# Reading a minibinder's interface with the oyster sulfhydryl light chain

Methionine is the signature residue of this site on the sulfhydryl light chain from Ostreidae, the oysters. Its flexible, nonpolar side chain recurs across the surface, among aromatic and acidic neighbors.

The target, possibly one domain of the protein: MSSSNTNPFGEQTYQLKDDMAADFSEAFEMYAKGRGFIHQDILKELLELVEQPMPEDEIKDIIETMCKGSSRLDLEAFLQIMTHKMRSTDPIEQLRDAFKEIDADGSGSIDRSELKEMMMSMMSNDYTEEEIDAMIDKADLDGDGEIDFEEFVAMMNDANP

The starting binder, a 63-residue minibinder with two helices: SPEALREAKQEIKDVYFPQKRRLRRRLRRAGPGDREALRRAIRRNVEQMVVSVILARWLASQQ

Computed backbone of the complex, before any changes:
Amino acid sequence: MSSSNTNPFGEQTYQLKDDMAADFSEAFEMYAKGRGFIHQDILKELLELVEQPMPEDEIKDIIETMCKGSSRLDLEAFLQIMTHKMRSTDPIEQLRDAFKEIDADGSGSIDRSELKEMMMSMMSNDYTEEEIDAMIDKADLDGDGEIDFEEFVAMMNDANP
Amino acid sequence: SPEALREAKQEIKDVYFPQKRRLRRRLRRAGPGDREALRRAIRRNVEQMVVSVILARWLASQQ
Repeated sequence: MSSSNTNPFGEQTYQLKDDMAADFSEAFEMYAKGRGFIHQDILKELLELVEQPMPEDEIKDIIETMCKGSSRLDLEAFLQIMTHKMRSTDPIEQLRDAFKEIDADGSGSIDRSELKEMMMSMMSNDYTEEEIDAMIDKADLDGDGEIDFEEFVAMMNDANP
Repeated sequence: SPEALREAKQEIKDVYFPQKRRLRRRLRRAGPGDREALRRAIRRNVEQMVVSVILARWLASQQ
């Protein structure tokens, strides 16, 4: 079966890194189970599995273009979708999403004592405990013993207001 | 300095997110006995990214 590689996204210079392609390929195979394809109805669930959800209307448009009347998507088509998706993904937005995943209580913040333990573990060979305390004090804008994660992530994107 | 923040962002892209993807791949395959340890490793990976930003902000403020 020849790979009829229709590229609905135009010519792309971005390429998935090898570890990304391997991760997405493994996720695809969990649903394809050796058949070499998934049914188009599975695409939404697969995107959620790899933490790259997409609006339903966008999914519909992609299926119409990539499947061309077939009900099936092969691995190559899936990797093209992911190449397009990841080209536009902002690393700072990914960090915000990753933090929400670990923020079990939904507070939007990190406890100071937990943060200090982690920083001592990571950098005590390079910095004194007093310097680490100063770093936390600088990051704790409200002085309330918590680090507001959304403000913190925003610093990565722009000049401070 | 703006250089410290750019370096932290690059480290997040090149070191920490690839590591997180590998951990999540392992979690998808994990049996019940391994899942909690992998979830803790993913949490620690994200916290390391937060620490790298905190350090970069502090270095930038030392100018």

All structures and binding outcomes here come from computation, not measurement. Each variant adds one binder mutation to the best design so far and is compared with that design.

## Val50 to Ala

Q: What happens when Val50, in the second helix, becomes Ala?

A: Predicted binding is unchanged, so Val stays. Valine rests against the target's Ile110, Phe149 and Phe152. Alanine keeps Phe152 and meets Phe99 in place of the others, suggesting that this nonpolar patch can settle around a smaller side chain.

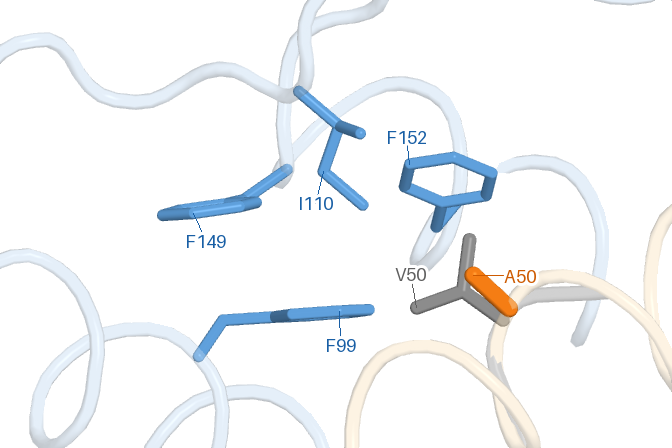
Val50 to Ala near the target's Phe99, Ile110, Phe149 and Phe152, with the old side chain gray, the new one orange and target residues blue. Dashes in these pictures mark polar contacts in a single prediction; some don't hold up in repeat predictions, and the text doesn't count them.

## Arg21 to Gly

Q: How does Arg21 to Gly, in the first helix, fare?

A: It makes no predicted difference and is not kept. Arginine forms a salt bridge with the target's Asp19 and lies against Met20, while glycine only grazes Glu51. The binder's Lys13 gains a hydrogen bond to the backbone of target Met86, which may offset the lost charge pairing.

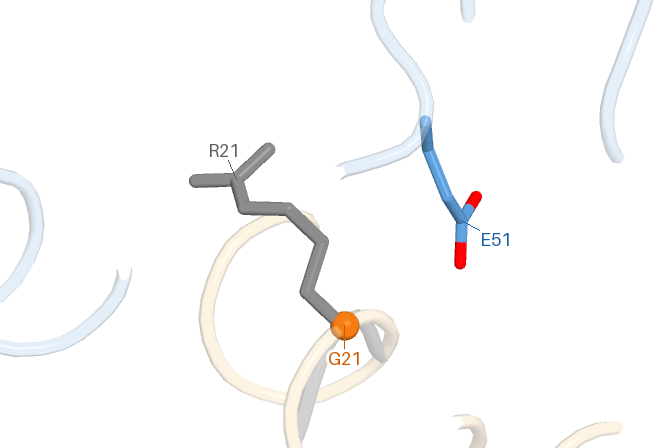
Arg21 to Gly near the target's Glu51, with the old binder overlaid on the new pose.

## Arg57 to Asn

Q: What does Arg57 to Asn, in the second helix, do?

A: This variant is predicted to bind better and becomes the best design so far. Both side chains touch the target's Met155, so the local contact does not explain the gain. Elsewhere, the binder's Leu5 reaches target Ala159, and its Ile42 and Val46 reach Glu101. The binder's Glu47 also leaves the like-charged target Glu114, although Arg43 loses its salt bridge there. A shorter, neutral side chain may let the helices seat more comfortably.

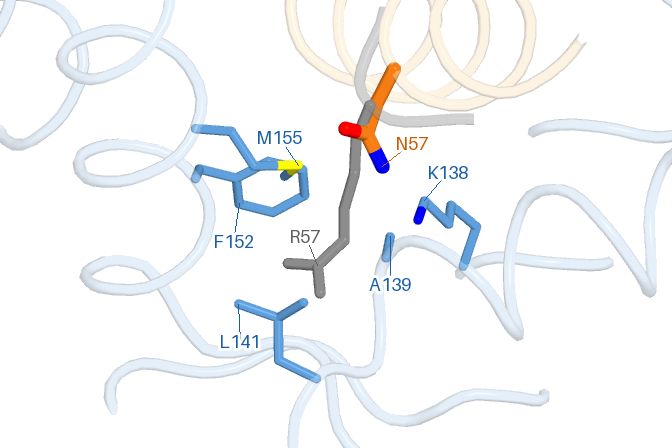
Arg57 to Asn near the target's Lys138, Ala139, Leu141, Phe152 and Met155.

## Arg43 to Lys

Q: Does Arg43 to Lys, early in the second helix, matter?

A: The prediction stays level, and Arg remains. Arginine lies against the target's Glu101, whereas lysine just brushes Glu101 and Ile102. The positive charge is preserved, and the closer contact appears to add little.

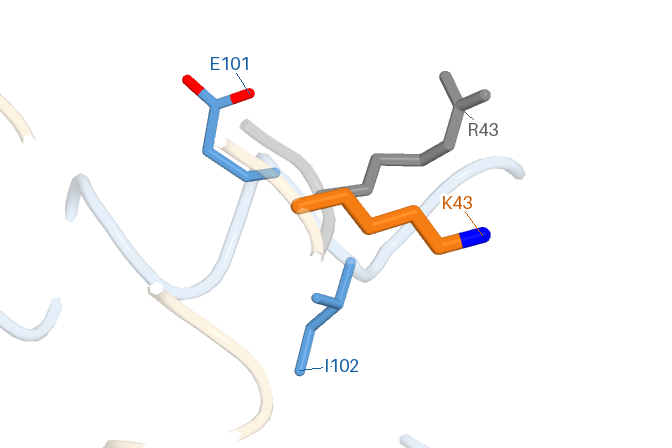
Arg43 to Lys near the target's Glu101 and Ile102.

## Trp58 to Lys

Q: What follows from Trp58 to Lys, late in the second helix?

A: The result is a large predicted loss, and Trp stays. Its broad ring covers the target's Tyr127, Glu131, Ala134 and Met135. With lysine, the binder cannot be placed reliably, so its new contacts are unknown. A thin, charged chain is probably a poor cover for this mostly nonpolar surface.

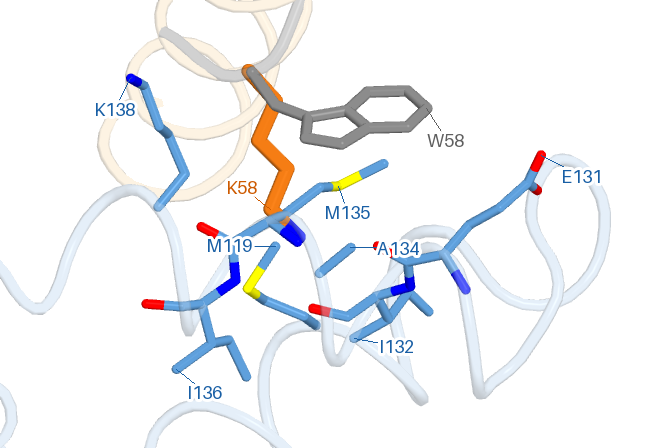
Trp58 to Lys, overlaid on the earlier pose, near the target's Met119, Glu131, Ala134, Met135 and Lys138.

## Ser61 to Tyr

Q: How does Ser61 to Tyr, near the binder's C-terminus, turn out?

A: It is predicted to bind far worse and is dropped. Serine sits against the target's Lys138, while the tyrosine variant has no trustworthy modelled arrangement. The ring may crowd this edge of the site, though no contact is available to confirm that.

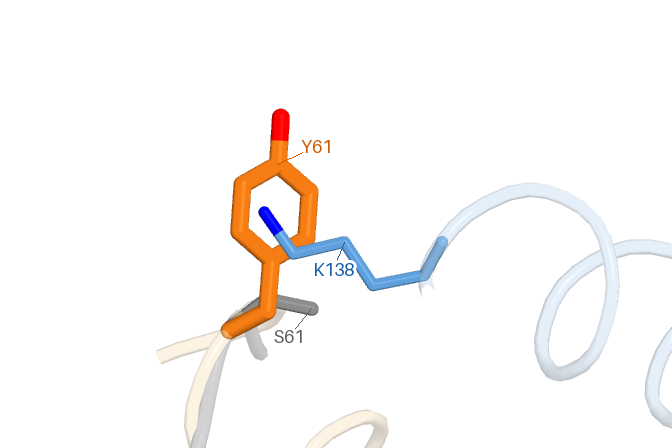
Ser61 to Tyr, overlaid on the earlier pose, near the target's Lys138.

## Arg6 to Asn

Q: What is the effect of Arg6 to Asn, early in the first helix?

A: Predicted binding holds steady, and Arg is retained. Neither side chain keeps a lasting hold on the target. Farther along, the binder's Arg22 gains a salt bridge to target Asp19 as its Arg25 loses one to Asp23, apparently an even trade.

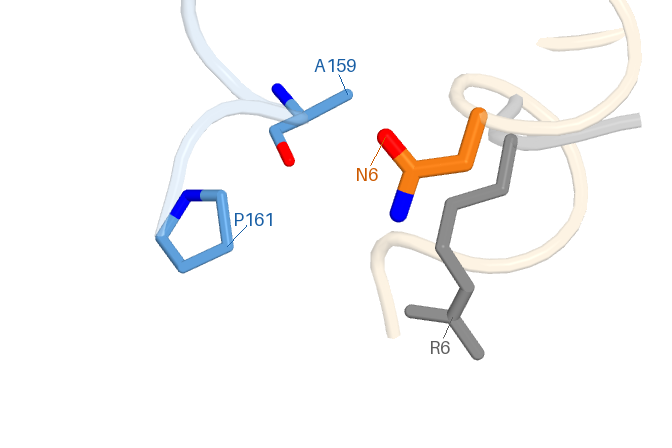
Arg6 to Asn near the target's Ala159 and Pro161.

## Arg21 to Ala

Q: What does Arg21 to Ala bring?

A: Neither a predicted gain nor a loss, so it is set aside. Alanine gives up the salt bridge to the target's Asp19, still touches Met20 and adds Asp23. Together with the glycine variant, this suggests that the salt bridge is dispensable.

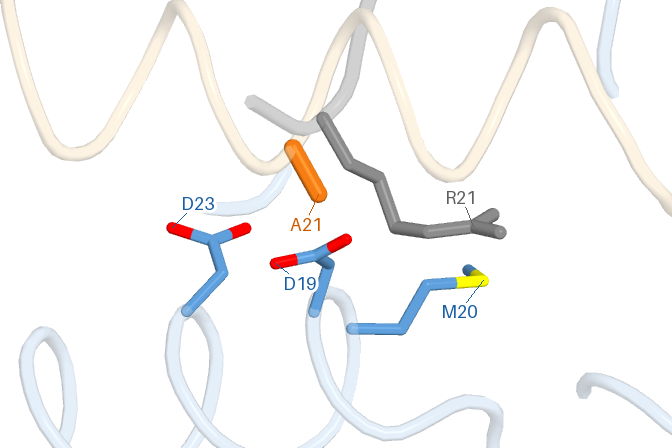
Arg21 to Ala near the target's Asp19, Met20 and Asp23.

## Lys13 to Ala

Q: How does the design respond to Lys13 to Ala, in the first helix?

A: It is predicted to bind about equally well, and Lys stays. Lysine only skims the target's Lys17, and alanine skims Lys17 and Pro91. With such faint contact, there seems little to lose by trimming the side chain.

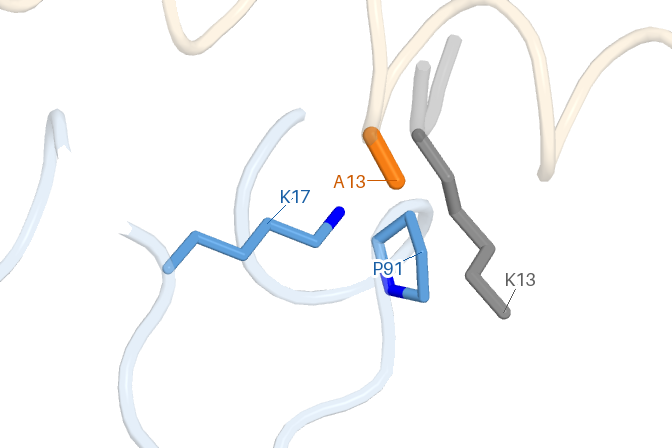
Lys13 to Ala near the target's Lys17 and Pro91.

## Val46 to Ser

Q: What comes of Val46 to Ser, in the second helix?

A: It gives a predicted gain and joins Asn57 in the best design so far. Valine presses against the target's Ala98, Glu101 and Ile102. Serine keeps Ala98 and Ile102 and forms a hydrogen bond with Glu101. A small hydroxyl group plausibly suits this border between nonpolar and acidic surface. The first helix also adjusts: the binder's Lys9 and Ile12 reach target Pro91, while its Phe17 leaves Leu95, so the new bond may not be the whole cause.

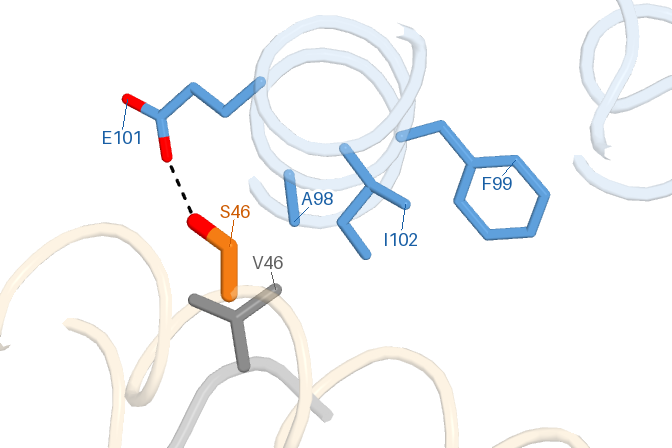
Val46 to Ser near the target's Ala98, Phe99, Glu101 and Ile102.

## Arg43 to Lys, alongside Ser46

Q: What does Arg43 to Lys do now that Ser46 is present?

A: There is no predicted change, and Arg stays. Either side chain makes only glancing contact with the target's Ile102. The two appear interchangeable in both settings, though neither test removes the charge.

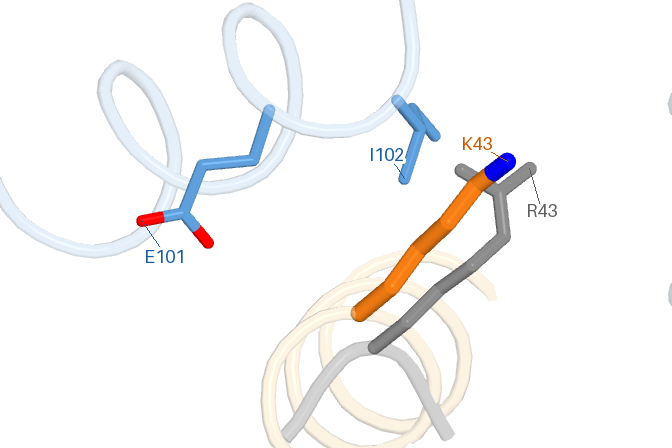
Arg43 to Lys near the target's Glu101 and Ile102.

## Leu5 to Phe

Q: How does Leu5 to Phe, early in the first helix, compare?

A: The designs are predicted to bind about the same, so Leu remains. Leucine touches the target's Met156, and phenylalanine spreads over Met155, Met156 and Ala159. Meanwhile the binder's Met49 loses target Leu95, which may cancel any benefit from the wider contact.

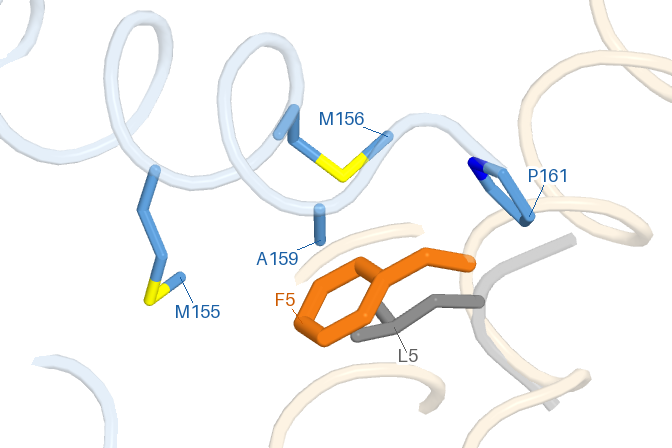
Leu5 to Phe near the target's Met155, Met156, Ala159 and Pro161.

## Glu47 to Val

Q: What happens with Glu47 to Val, in the second helix?

A: Predicted binding is much the same, and the mutation is not carried forward. Both residues lie against the target's Ile102, Met118 and Met122, though the binder's Val51 loses Met118 in the variant. Glutamate's carbon stem may already supply the nonpolar contact that valine offers.

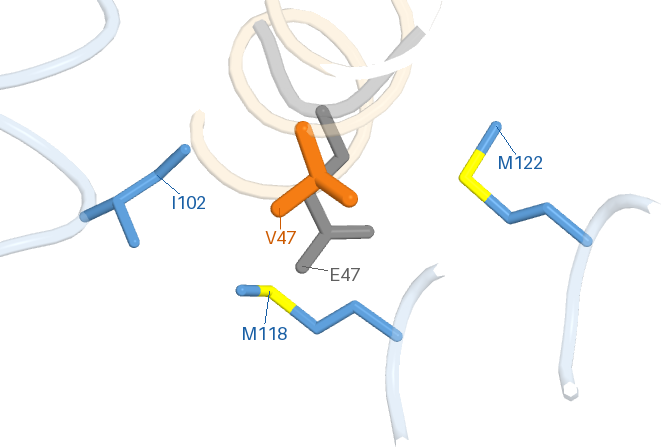
Glu47 to Val near the target's Ile102, Met118 and Met122.

## Lys20 to Phe

Q: Where does Lys20 to Phe, in the first helix, leave the design?

A: It leaves predicted binding where it was, and Lys is kept. The salt bridge to the target's Glu101 gives way to ring contacts with Gln94, Asp97, Ala98 and Glu101. The binder's Phe17 gains target Pro91 and Leu95, but its Lys9 loses a hydrogen bond to the Met156 backbone. These exchanges seem to balance.

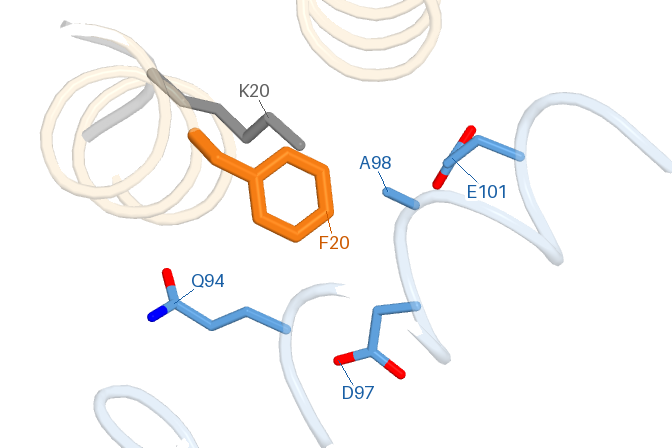
Lys20 to Phe near the target's Gln94, Asp97, Ala98 and Glu101.

## Ile54 to Tyr

Q: What is the outcome of Ile54 to Tyr, in the second helix?

A: The variant is predicted to bind much worse, so Ile stays. Isoleucine nestles among the target's Leu115, Met119, Met135 and Ala139. With tyrosine, no dependable placement of the binder emerges. Its rigid ring and polar tip are probably too much for this nonpolar pocket.

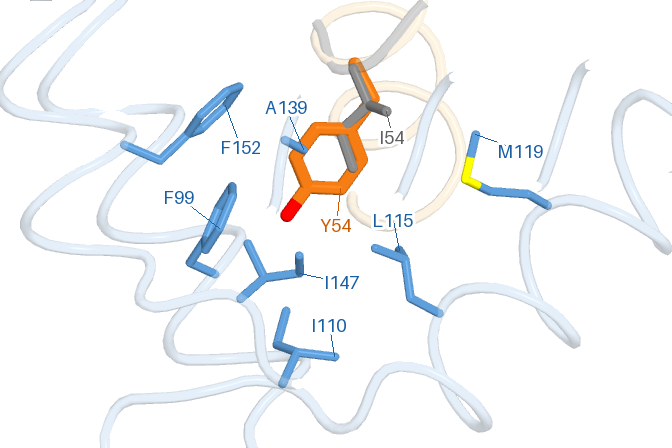
Ile54 to Tyr, overlaid on the earlier pose, near the target's Phe99, Ile110, Leu115, Met119, Ala139, Ile147 and Phe152.

## Val15 to Ile

Q: What does Val15 to Ile, in the first helix, achieve?

A: It is predicted to bind better and is added to Ser46 and Asn57 in the best design so far. Neither residue has a persistent target contact, so the effect is presumably indirect. The binder's Arg6 now meets target Ala159. Its Lys9 trades contact with Pro91 and a hydrogen bond to the Met156 backbone for bonds to the backbones of Met155 and Asp158. The extra carbon may alter how the first helix sits, but the contacts do not show how.

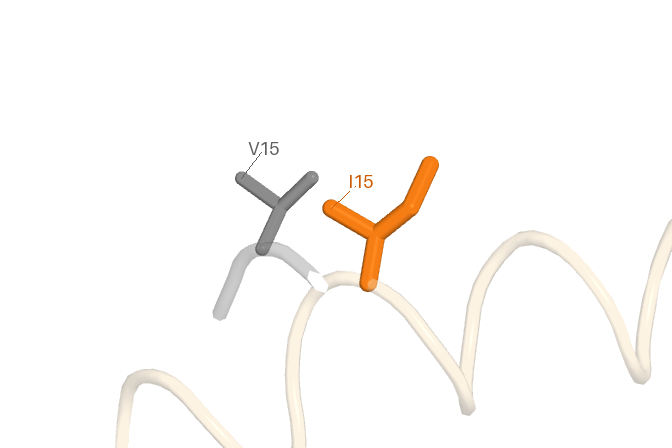
Val15 to Ile, with no target residue near enough to be drawn.

## Ile54 to Leu

Q: How does Ile54 to Leu fare?

A: No change in binding is predicted, and Ile remains. Isoleucine now touches the target's Leu115, Met119, Met135, Ala139 and Met155, of which leucine keeps only Met119 and Met155. Leucine has the same volume and nonpolar character, which may matter more than the exact partners.

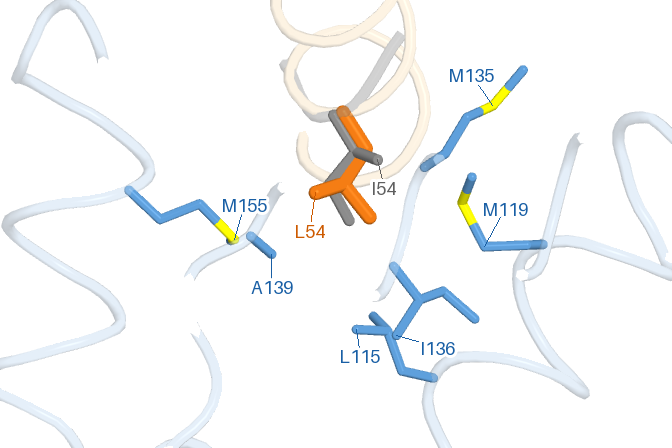
Ile54 to Leu near the target's Leu115, Met119, Met135, Ile136, Ala139 and Met155.

## Leu55 to Gln

Q: What results from Leu55 to Gln, in the second helix?

A: A predicted loss results, and Leu stays. Both side chains lie against the target's Met123, Tyr127 and Met135, and glutamine adds a hydrogen bond to Tyr127. That bond probably fails to repay the cost of taking an amide out of water and placing it between methionines.

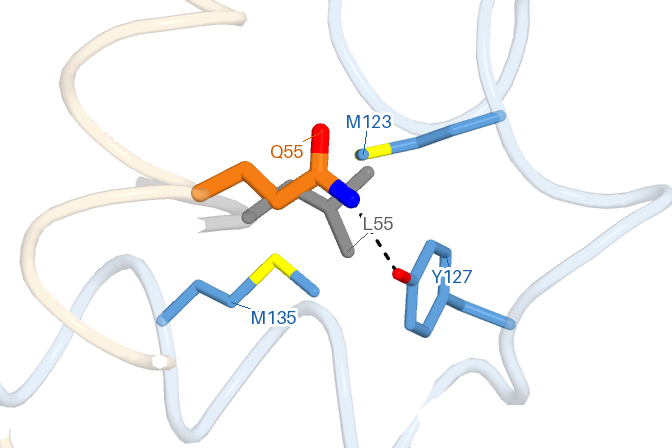
Leu55 to Gln near the target's Met123, Tyr127 and Met135.

## Ile54 to Val

Q: What does Ile54 to Val do?

A: It brings a large predicted loss and is not kept. Valine still touches the target's Leu115, Met119, Met135 and Ala139, but swaps Met155 for Phe152. The binder moves, and its Lys9 loses the hydrogen bonds to the target's Met155 and Asp158 backbones. Taken with the other variants here, this suggests a pocket sized for Ile or Leu, which Val underfills and Tyr overfills.

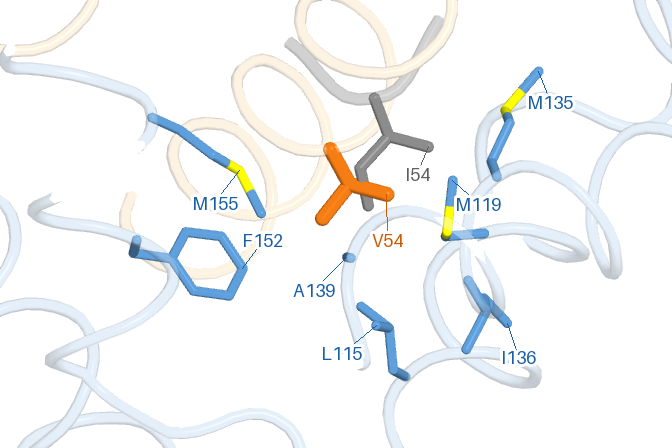
Ile54 to Val near the target's Leu115, Met119, Met135, Ile136, Ala139, Phe152 and Met155.

## The resulting design

The best design overall combines Arg57 to Asn, Val46 to Ser and Val15 to Ile. It is predicted to bind far better than the start, and its interface is modelled with confidence.

Its sequence: SPEALREAKQEIKDIYFPQKRRLRRRLRRAGPGDREALRRAIRRNSEQMVVSVILANWLASQQ

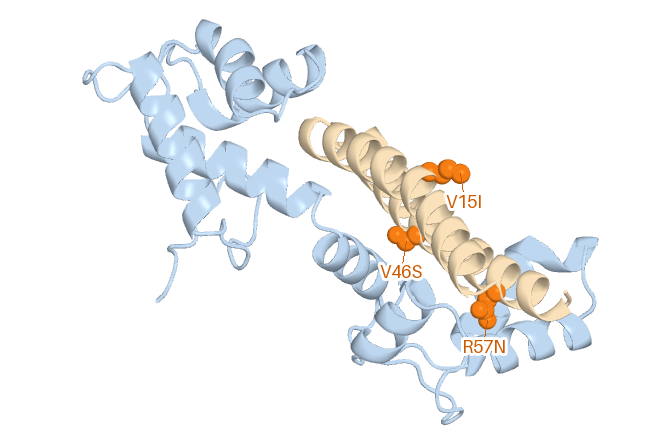
The final complex, with the target pale blue, the binder pale orange and side chains that differ from the start as orange spheres.

## What this target wants from a binder

The predictions favor a nonpolar second helix laid along the target's methionines. On the binder, that means Ile or Leu at position 54, Leu at 55 against target Met123, Tyr127 and Met135, and Trp at 58 over target Ala134 and Met135. Val51 and Val53 extend this face but are untested, and position 50 accepts Val or Ala.

Around that core, the predictions favor small polar binder residues: Ser46 bonding to target Glu101, Asn rather than Arg at 57, and Ser rather than Tyr at 61.

In the first helix, Ile is preferred to Val at 15, away from the target. In the final model, the binder's Phe17 meets target Gln94 and Leu95, its Lys9 and Lys13 bond to the backbone near the target's C-terminus, and its Lys20, Arg24, Arg25 and Arg29 pair with acidic residues. The first-helix charges that are tested can each be removed without a predicted cost.

The predictions argue against Val or Tyr at binder position 54, Gln at 55, Lys at 58 and Tyr at 61. They reward an extra contact or hydrogen bond less reliably than a side chain whose size and polarity match its surroundings.